# Nanobody design against a Sphingomonas PilZ domain-containing protein

Target, a PilZ domain-containing protein from Sphingomonas: MSRAPRVDVEFLVMLIAADGHETQVVIRDLSASGFRIEHSDDLQAGDLVTLRLDKGRTVHARIQWSLGNEAGGQFLDRDLLASPTVGAT

Starting nanobody: QVQLVESGGGLVQAGGSLRLSCAASGSPVSDLDIGWYRQAPGKQRELVAAIFSSGETNYADSVKGRFTLSRDNAKNTVYLQMNSLKPEDTAVYYCNVLDDITYWGQGTQVTVSS

The two are predicted to dock like this:
Amino acid sequence: MSRAPRVDVEFLVMLIAADGHETQVVIRDLSASGFRIEHSDDLQAGDLVTLRLDKGRTVHARIQWSLGNEAGGQFLDRDLLASPTVGAT
Amino acid sequence: QVQLVESGGGLVQAGGSLRLSCAASGSPVSDLDIGWYRQAPGKQRELVAAIFSSGETNYADSVKGRFTLSRDNAKNTVYLQMNSLKPEDTAVYYCNVLDDITYWGQGTQVTVSS
């Protein structure tokens, strides 16, 4: 879902690693069950992470794959399914 | 239930080409995010190429420019075109969905001789 008339080409969130380190990542794709992000850190499949979304909301997730500077994962907190991408097929 | 079957491996000289196939059944291939993984002896399995349902593709740096993904929706198949092959590309290649891996197929062996 696009926002206001200004071009918003990125969804910046904070990714919090299991050891507490925080890095900023860019959401490339978002669905009710998962996400794809662009990142500059070394994420690996199996990593448990927390995403801090807009307005301080947090979701727990597991990284499922990593390829170059991109990674994908699944949300572990299904109650946060109020994504604007629901039913977008 | 989605099933993916790999084929097309073989023995090829360094600098040669091979095309691997990942045939899908149980779901249109265009609804899937599919990755190609490889595993060389004594090494961990690694993701080397991905094609998303949107048609967007991405590649590991080690294969970028040499490997190309494509998709044929009529045959419900994803292809991995491997060009300029190197001995380091020798591995068993597997295709799988990116998000919910529950099992691995037998894979297809690629052997690149120098």
């Amino acid at each position: 879902m696009s926002r206001a008339p200004r071009v918003d080409v990125e969804f910046l969130v904070m990714l919090i690693a299991a050891d507490g380190h925080e890095t900023q990542v860019v959401i490339r794709d978002l669905s009710a069950s998962g996400f794809r992000i662009e990142h500059s850190d070394d994420l690996q499949a199996g990593d448990l992470v927390t995403l801090r979304l807009d307005k301080g909301r947090t979701v727990h997730a597991r990284i499922q794959w990593s390829l170059g500077n991109e990674a994908g994962g699944q949300f572990l907190d299904r109650d946060l399914l109020a994504s604007p991408t629901v039913g977008a097929t | 239930q989605v099933q993916l079957v790999e084929s097309g491996g073989g023995l090829v000289q360094a600098g040669g080409s091979l095309r691997l196939s990942c045939a899908a059944s149980g779901s249109p291939v265009s609804d899937l995010d599919i990755g190609w993984y490889r595993q060389a002896p004594g090494k961990q399995r690694e993701l080397v190429a991905a094609i998303f349902s949107s048609g967007e593709t991405n590649y590991a740096d080690s294969v970028k420019g040499r490997f190309t993904l494509s998709r044929d929706n009529a045959k419900n198949t994803v292809y991995l075109q491997m060009n300029s092959l190197k001995p380091e590309d020798t591995a068993v290649y597997y295709c799988n969905v990116l998000d919910d891996i529950t099992y691995w197929g037998q894979g297809t062996q690629v052997t690149v001789s120098s």

The site lies mainly on target strands, around Asp29 to Arg36 and Gln64 to Gln74. At the start, the binder's framework Leu47 and CDR3 Leu98 pack against target Trp65, and Leu47 also reaches target Leu67. In CDR2, Phe52 rests on target Arg36 and Trp65, Glu56 forms a salt bridge with that arginine, and Asn58 meets target Leu67 and Glu70.

Numbering runs sequentially along each chain, not by an antibody scheme. All structures and binding outcomes here are computer predictions, not measurements.

Trial 1. E56D/N58R/L98V is expected to weaken the complex greatly. The variant has no reliable pose, so only the old contacts offer clues. The shorter Asp56 may not reach target Arg36, Val98 offers less surface to target Trp65, and Arg58 displaces an amide that hydrogen-bonded to target Glu70.

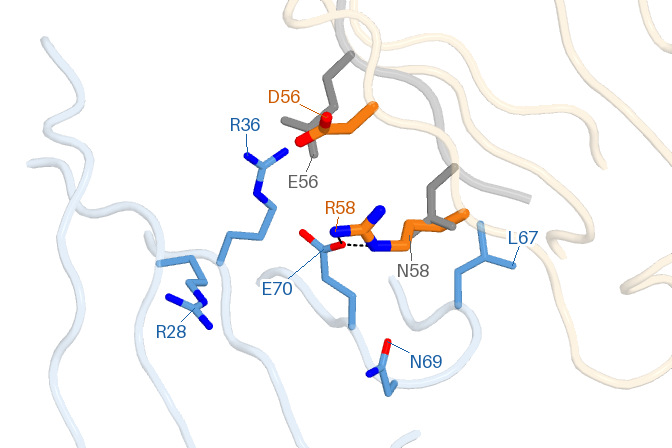
N58R and E56D near target Arg36, Leu67 and Glu70, with old side chains gray, new ones orange and target residues blue. Only one of the repeated predictions is pictured each time, with dashes for its possible hydrogen bonds; the text goes by what most predictions agree on, which may be fewer bonds.

Trial 2. The F52R/E56D/L98S/D99T variant is predicted to bind far less tightly than the working design, still the starting sequence. It cannot be placed with confidence. Arg52 would bring a positive charge to where a ring lay against target Arg36, and Ser98 gives up hydrophobic packing on target Trp65. Either could be costly.

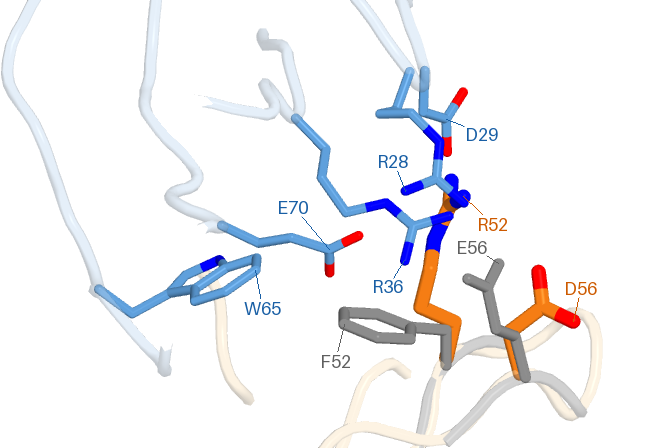
F52R and E56D laid onto the earlier pose, near target Arg36, Trp65 and Glu70.

Trial 3. The E56W/Y59K/D99N variant is computed to bind much less strongly, and no dependable pose emerges. Binder Tyr59 and Asp99 only grazed the target, so the likeliest loss is the salt bridge from Glu56 to target Arg36, which tryptophan cannot make.

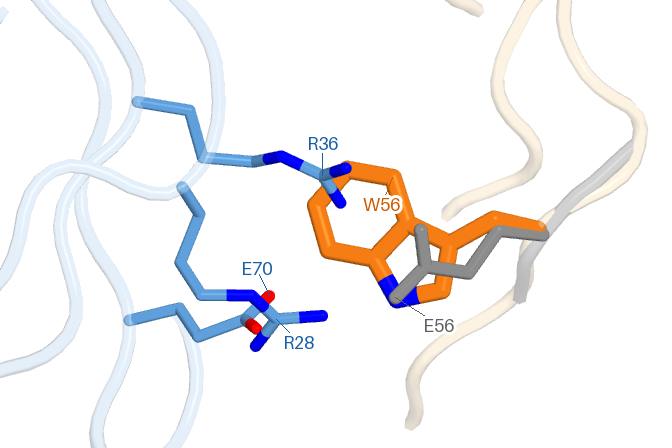
E56W laid onto the earlier pose, near target Arg28, Arg36 and Glu70.

Trial 4. With S30D/D33R/D100S, the binder is predicted to bind more strongly and becomes the working design. In CDR1, Asp33 had no steady contact. Arg33 forms a salt bridge with target Asp29, hydrogen-bonds to target Ser31 and the Gly34 backbone, and packs on target Phe35, despite the like charge of target Arg6 nearby. Binder positions 30 and 100 stay peripheral, so the arginine is the probable source of the gain.

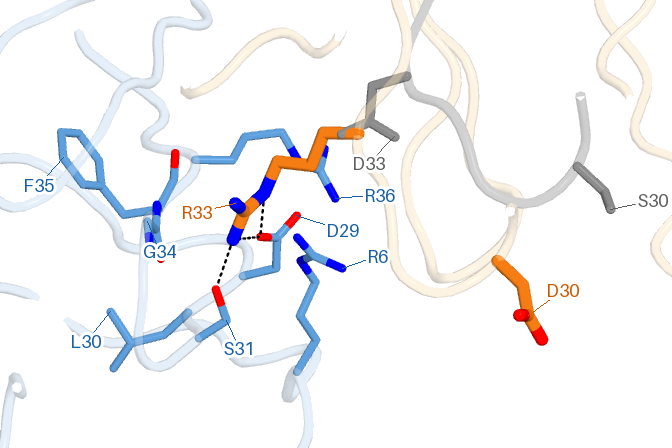
D33R and S30D, with target Arg6, Asp29, Ser31, Gly34 and Phe35.

Trial 5. S53Y/Y59D is expected to strengthen the complex, and both replacements are kept. Binder Ser53 merely brushed target Arg6, whereas the larger Tyr53 packs against target Ser31 and hydrogen-bonds to it. Position 59 skims target Leu67 before and after, which points to the new ring as the more likely contributor.

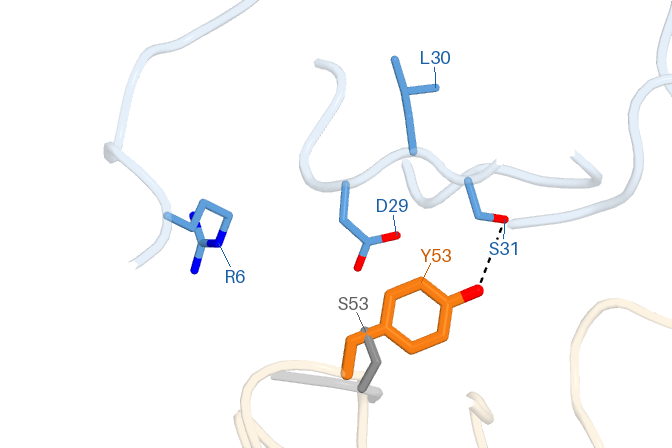
S53Y beside target Arg6, Asp29 and Ser31.

Trial 6. The R33Y/N58S/L98V variant is predicted to bind far less tightly than the working design, and its pose is uncertain. Tyr33 has no charge to pair with target Asp29. Ser58 and Val98 also shorten side chains that met target Glu70 and Trp65 respectively, so several contacts are at risk together.

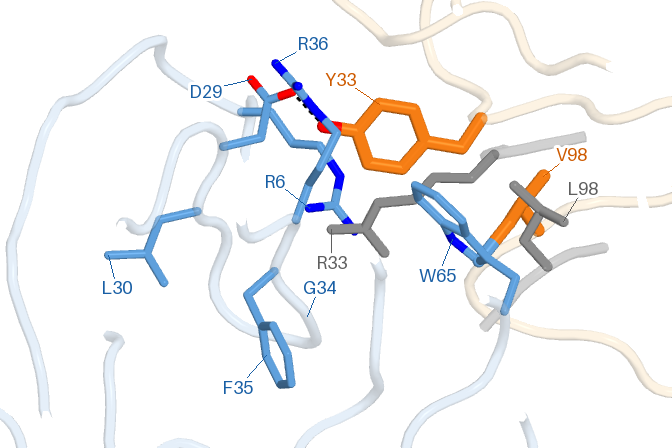
R33Y and L98V near target Asp29, Phe35 and Trp65.

Trial 7. The R33N/N58S/D59Y/I101T variant is computed to bind much less strongly. The pose shifts, and Asn33 only grazes target Asp29 and Arg6. Ser58 keeps the packing and backbone hydrogen bond that Asn58 had with target Leu67, but loses the bond to target Glu70. Binder Tyr53 also leaves target Ser31, and new packing of Phe52 on target Glu70 apparently does not compensate.

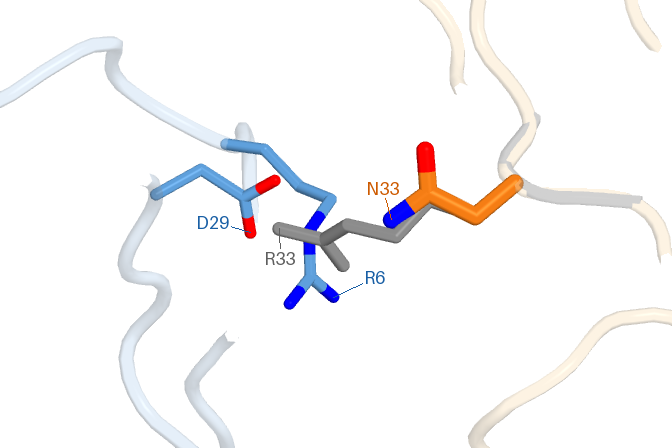
R33N near target Arg6 and Asp29, with the old binder laid onto the new pose.

Trial 8. With R33L/Y53W/L98E, binding is predicted to be far weaker than for the working design, with no trustworthy pose. Leu33 can supply neither the arginine's salt bridge nor its side-chain hydrogen bonds. Glu98 would put a charge against the hydrophobic ring of target Trp65. The effect of Trp53 cannot be separated from these.

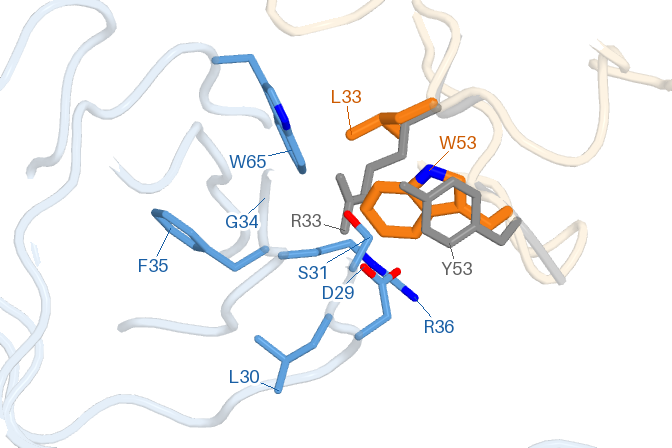
Y53W and R33L laid onto the earlier pose, near target Asp29, Ser31 and Phe35.

Trial 9. Y53T/S54T/L98M/D99S is expected to weaken the complex sharply, and the binder finds no settled position. Thr53 removes the ring that lay on target Ser31, while the more flexible Met98 may fit target Trp65 less well than leucine. Binder Asp99 hydrogen-bonded to target Gln74 through the backbone, so its replacement is harder to interpret.

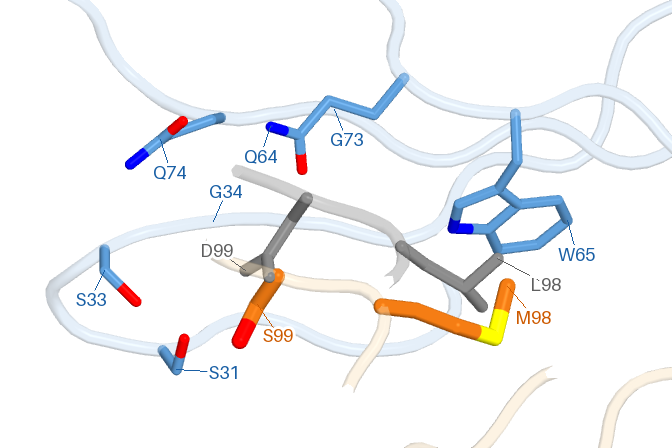
D99S and L98M near target Ser33, Gln64, Trp65 and Gln74.

Trial 10. The D59S/I101P/T102D variant is predicted to bind more tightly, and it becomes the working design. Ser59 still skims target Leu67, Pro101 just reaches target Gln64, and Asp102 makes no steady contact, so local contacts explain little. Elsewhere, binder Asp30 gains a salt bridge with target Arg3. Proline might also stiffen CDR3.

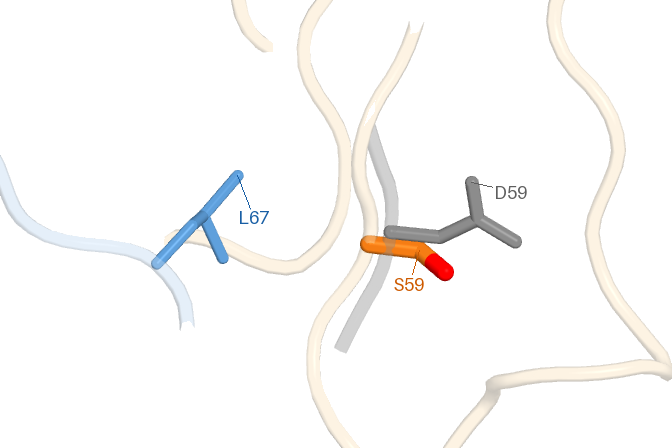
D59S beside target Leu67.

Trial 11. The A50V/N58W variant is computed to bind much less strongly, and cannot be placed reliably. Binder Asn58 packed on target Leu67 and hydrogen-bonded to both its backbone and target Glu70. A bulky indole is unlikely to reproduce that arrangement, and Val50 adds further volume beside the same leucine.

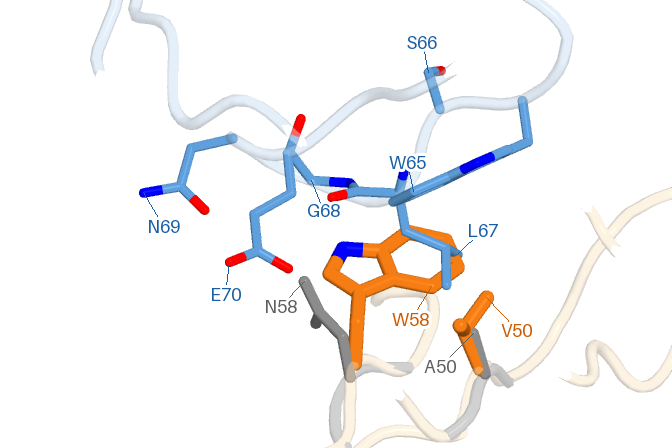
N58W and A50V laid onto the earlier pose, near target Trp65, Leu67 and Glu70.

Trial 12. With D30N/D31E/Y53F/S54H, the binder is predicted to bind more strongly, and all four replacements are carried forward. The binder loses its salt bridges from position 30 to target Arg3 and from position 31 to target Arg6. Phe53 packs on target Asp29 and Ser31 without the tyrosine's hydrogen bond, while binder Arg33 regains its own bond to that serine. Binder Glu56 now packs on target Arg36, lying near target Asp29 instead of Glu70. The lost polar contacts thus appear dispensable, though no single replacement can take the credit.

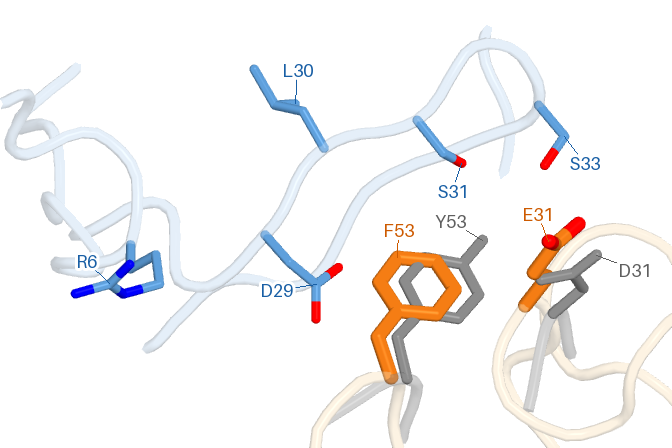
Y53F and D31E near target Arg6, Asp29 and Ser31.

Trial 13. R33E/F52D/F53L is expected to weaken the complex greatly, leaving no credible pose. Glu33 would face target Asp29 with a like charge. Asp52 could in principle pair with target Arg36, but it surrenders the ring that also covered target Trp65. Leu53 removes the neighbouring ring as well.

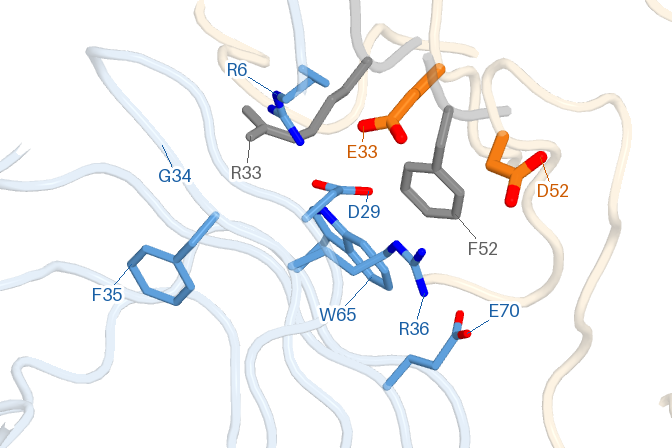
R33E and F52D near target Asp29, Arg36 and Trp65.

Trial 14. The R33K/N58S/L98A variant is predicted to bind far less tightly than the working design, and its placement is unresolved. Lys33 keeps the charge but lacks the flat guanidinium group that can bond to several partners at once. Ser58 and Ala98 also pull back from target Glu70 and Trp65, so this does not show that lysine alone is inadequate.

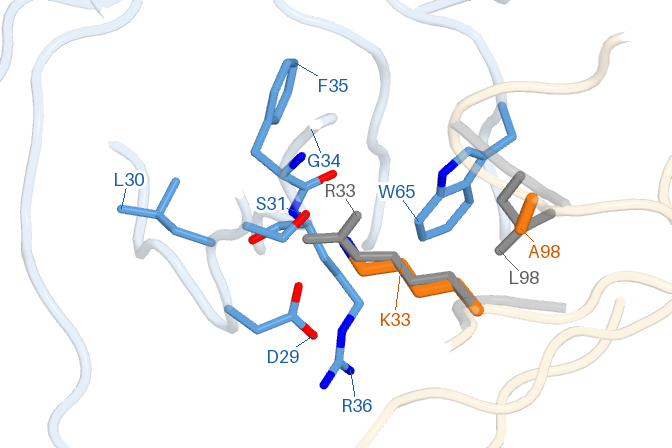
R33K and L98A laid onto the earlier pose, near target Asp29, Gly34 and Trp65.

Trial 15. The A50L/E56R/N58F variant is computed to bind much less strongly, with no convincing pose. Arg56 would turn the salt bridge with target Arg36 into a repulsion. Phe58 cannot make the asparagine's side-chain hydrogen bonds, and together with Leu50 it may crowd target Leu67.

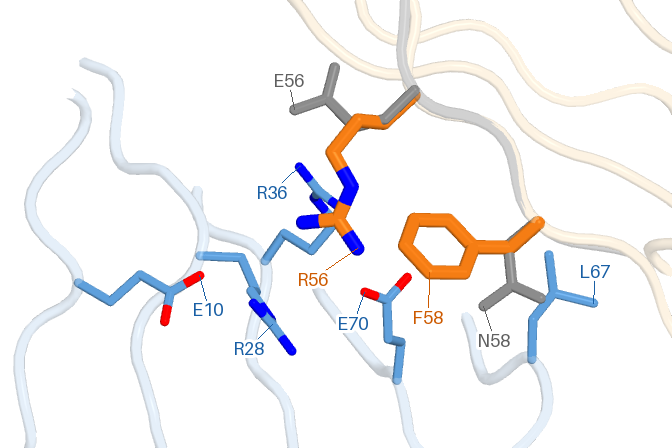
N58F and E56R laid onto the earlier pose, near target Arg36, Leu67 and Glu70.

Trial 16. With R33L/F52W/N58I, binding is predicted to be far weaker than for the working design. The binder adopts a different pose: Leu33 lies on target Ser31 and Ala32, Trp52 on target Leu30, Leu53 and Phe75, and Ile58 on target Phe11, Val13 and Leu53. These largely hydrophobic contacts seem a poor exchange for the original salt bridge and hydrogen bonds.

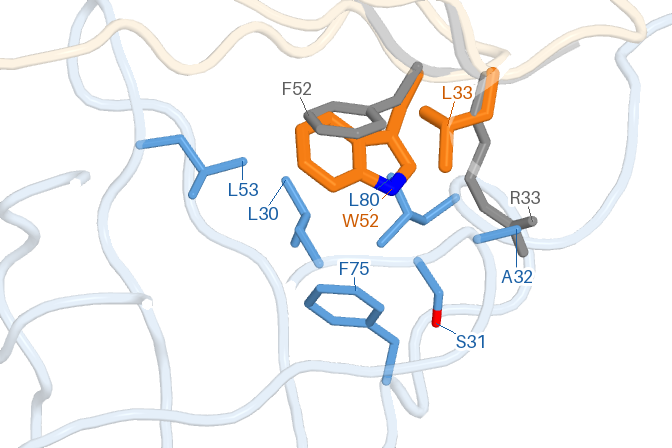
R33L and F52W near target Leu30, Ser31, Leu53 and Phe75, with the old binder laid onto the new pose.

Trial 17. F52Y/N58R/S59N is expected to weaken the complex greatly. Tyr52 keeps the ring packing and adds a hydrogen bond to target Glu70, with which Arg58 forms a salt bridge. However, Arg58 loses the bond to the target Leu67 backbone and sits near target Arg36. As the pose shifts, binder Arg33 also approaches that positive charge and loses target Ser31, Gly34 and Phe35. These disruptions plausibly outweigh the new bonds.

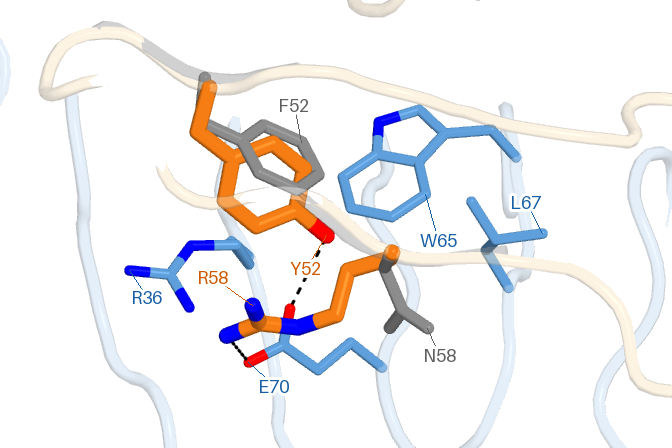
F52Y and N58R near target Arg36, Trp65, Leu67 and Glu70, with the old binder laid onto the new pose.

The best design comes from trial 12 and retains changes from trials 4, 5 and 10. It has a confidently modelled interface and is predicted to bind far more strongly than the start.

Final nanobody: QVQLVESGGGLVQAGGSLRLSCAASGSPVNELRIGWYRQAPGKQRELVAAIFFHGETNSADSVKGRFTLSRDNAKNTVYLQMNSLKPEDTAVYYCNVLDSPDYWGQGTQVTVSS

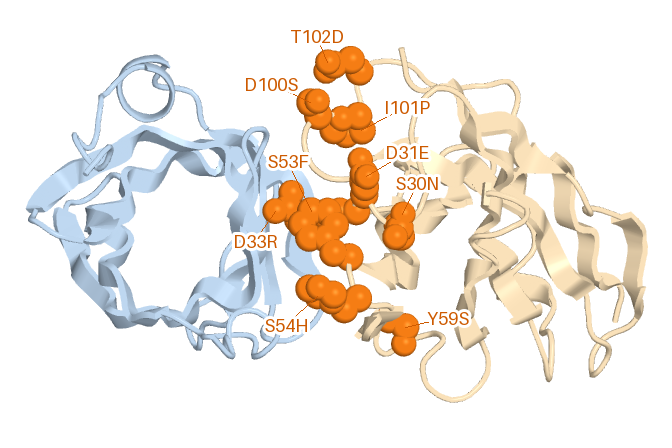
The whole final complex, with the target pale blue, the binder pale orange and side chains that differ from the start as orange spheres.

The predictions favor a binder that covers target Trp65 and Leu67 with hydrophobic side chains, here Leu47, Phe52 and Leu98, and surrounds them with matched polar groups. They favor arginine at binder position 33 for target Asp29, Ser31, Gly34 and Phe35, with phenylalanine or tyrosine at 53 against target Ser31. Binder Glu56 supplies the acid for target Arg36, and Asn58 the compact amide for target Glu70 and the Leu67 backbone. Binder Asp99 adds a hydrogen bond to target Ser33. Binder positions 30, 31, 54, 59 and 100 to 102 appear more tolerant.

The predictions disfavor extra positive charge near target Arg36, bulk at binder positions 50 and 58, and smaller or polar residues at 98. Every variant that replaced Arg33, Phe52, Glu56, Asn58 or Leu98 is predicted to bind far less strongly. Since all carried several replacements, the case for keeping this group is firmer than the case for any one member.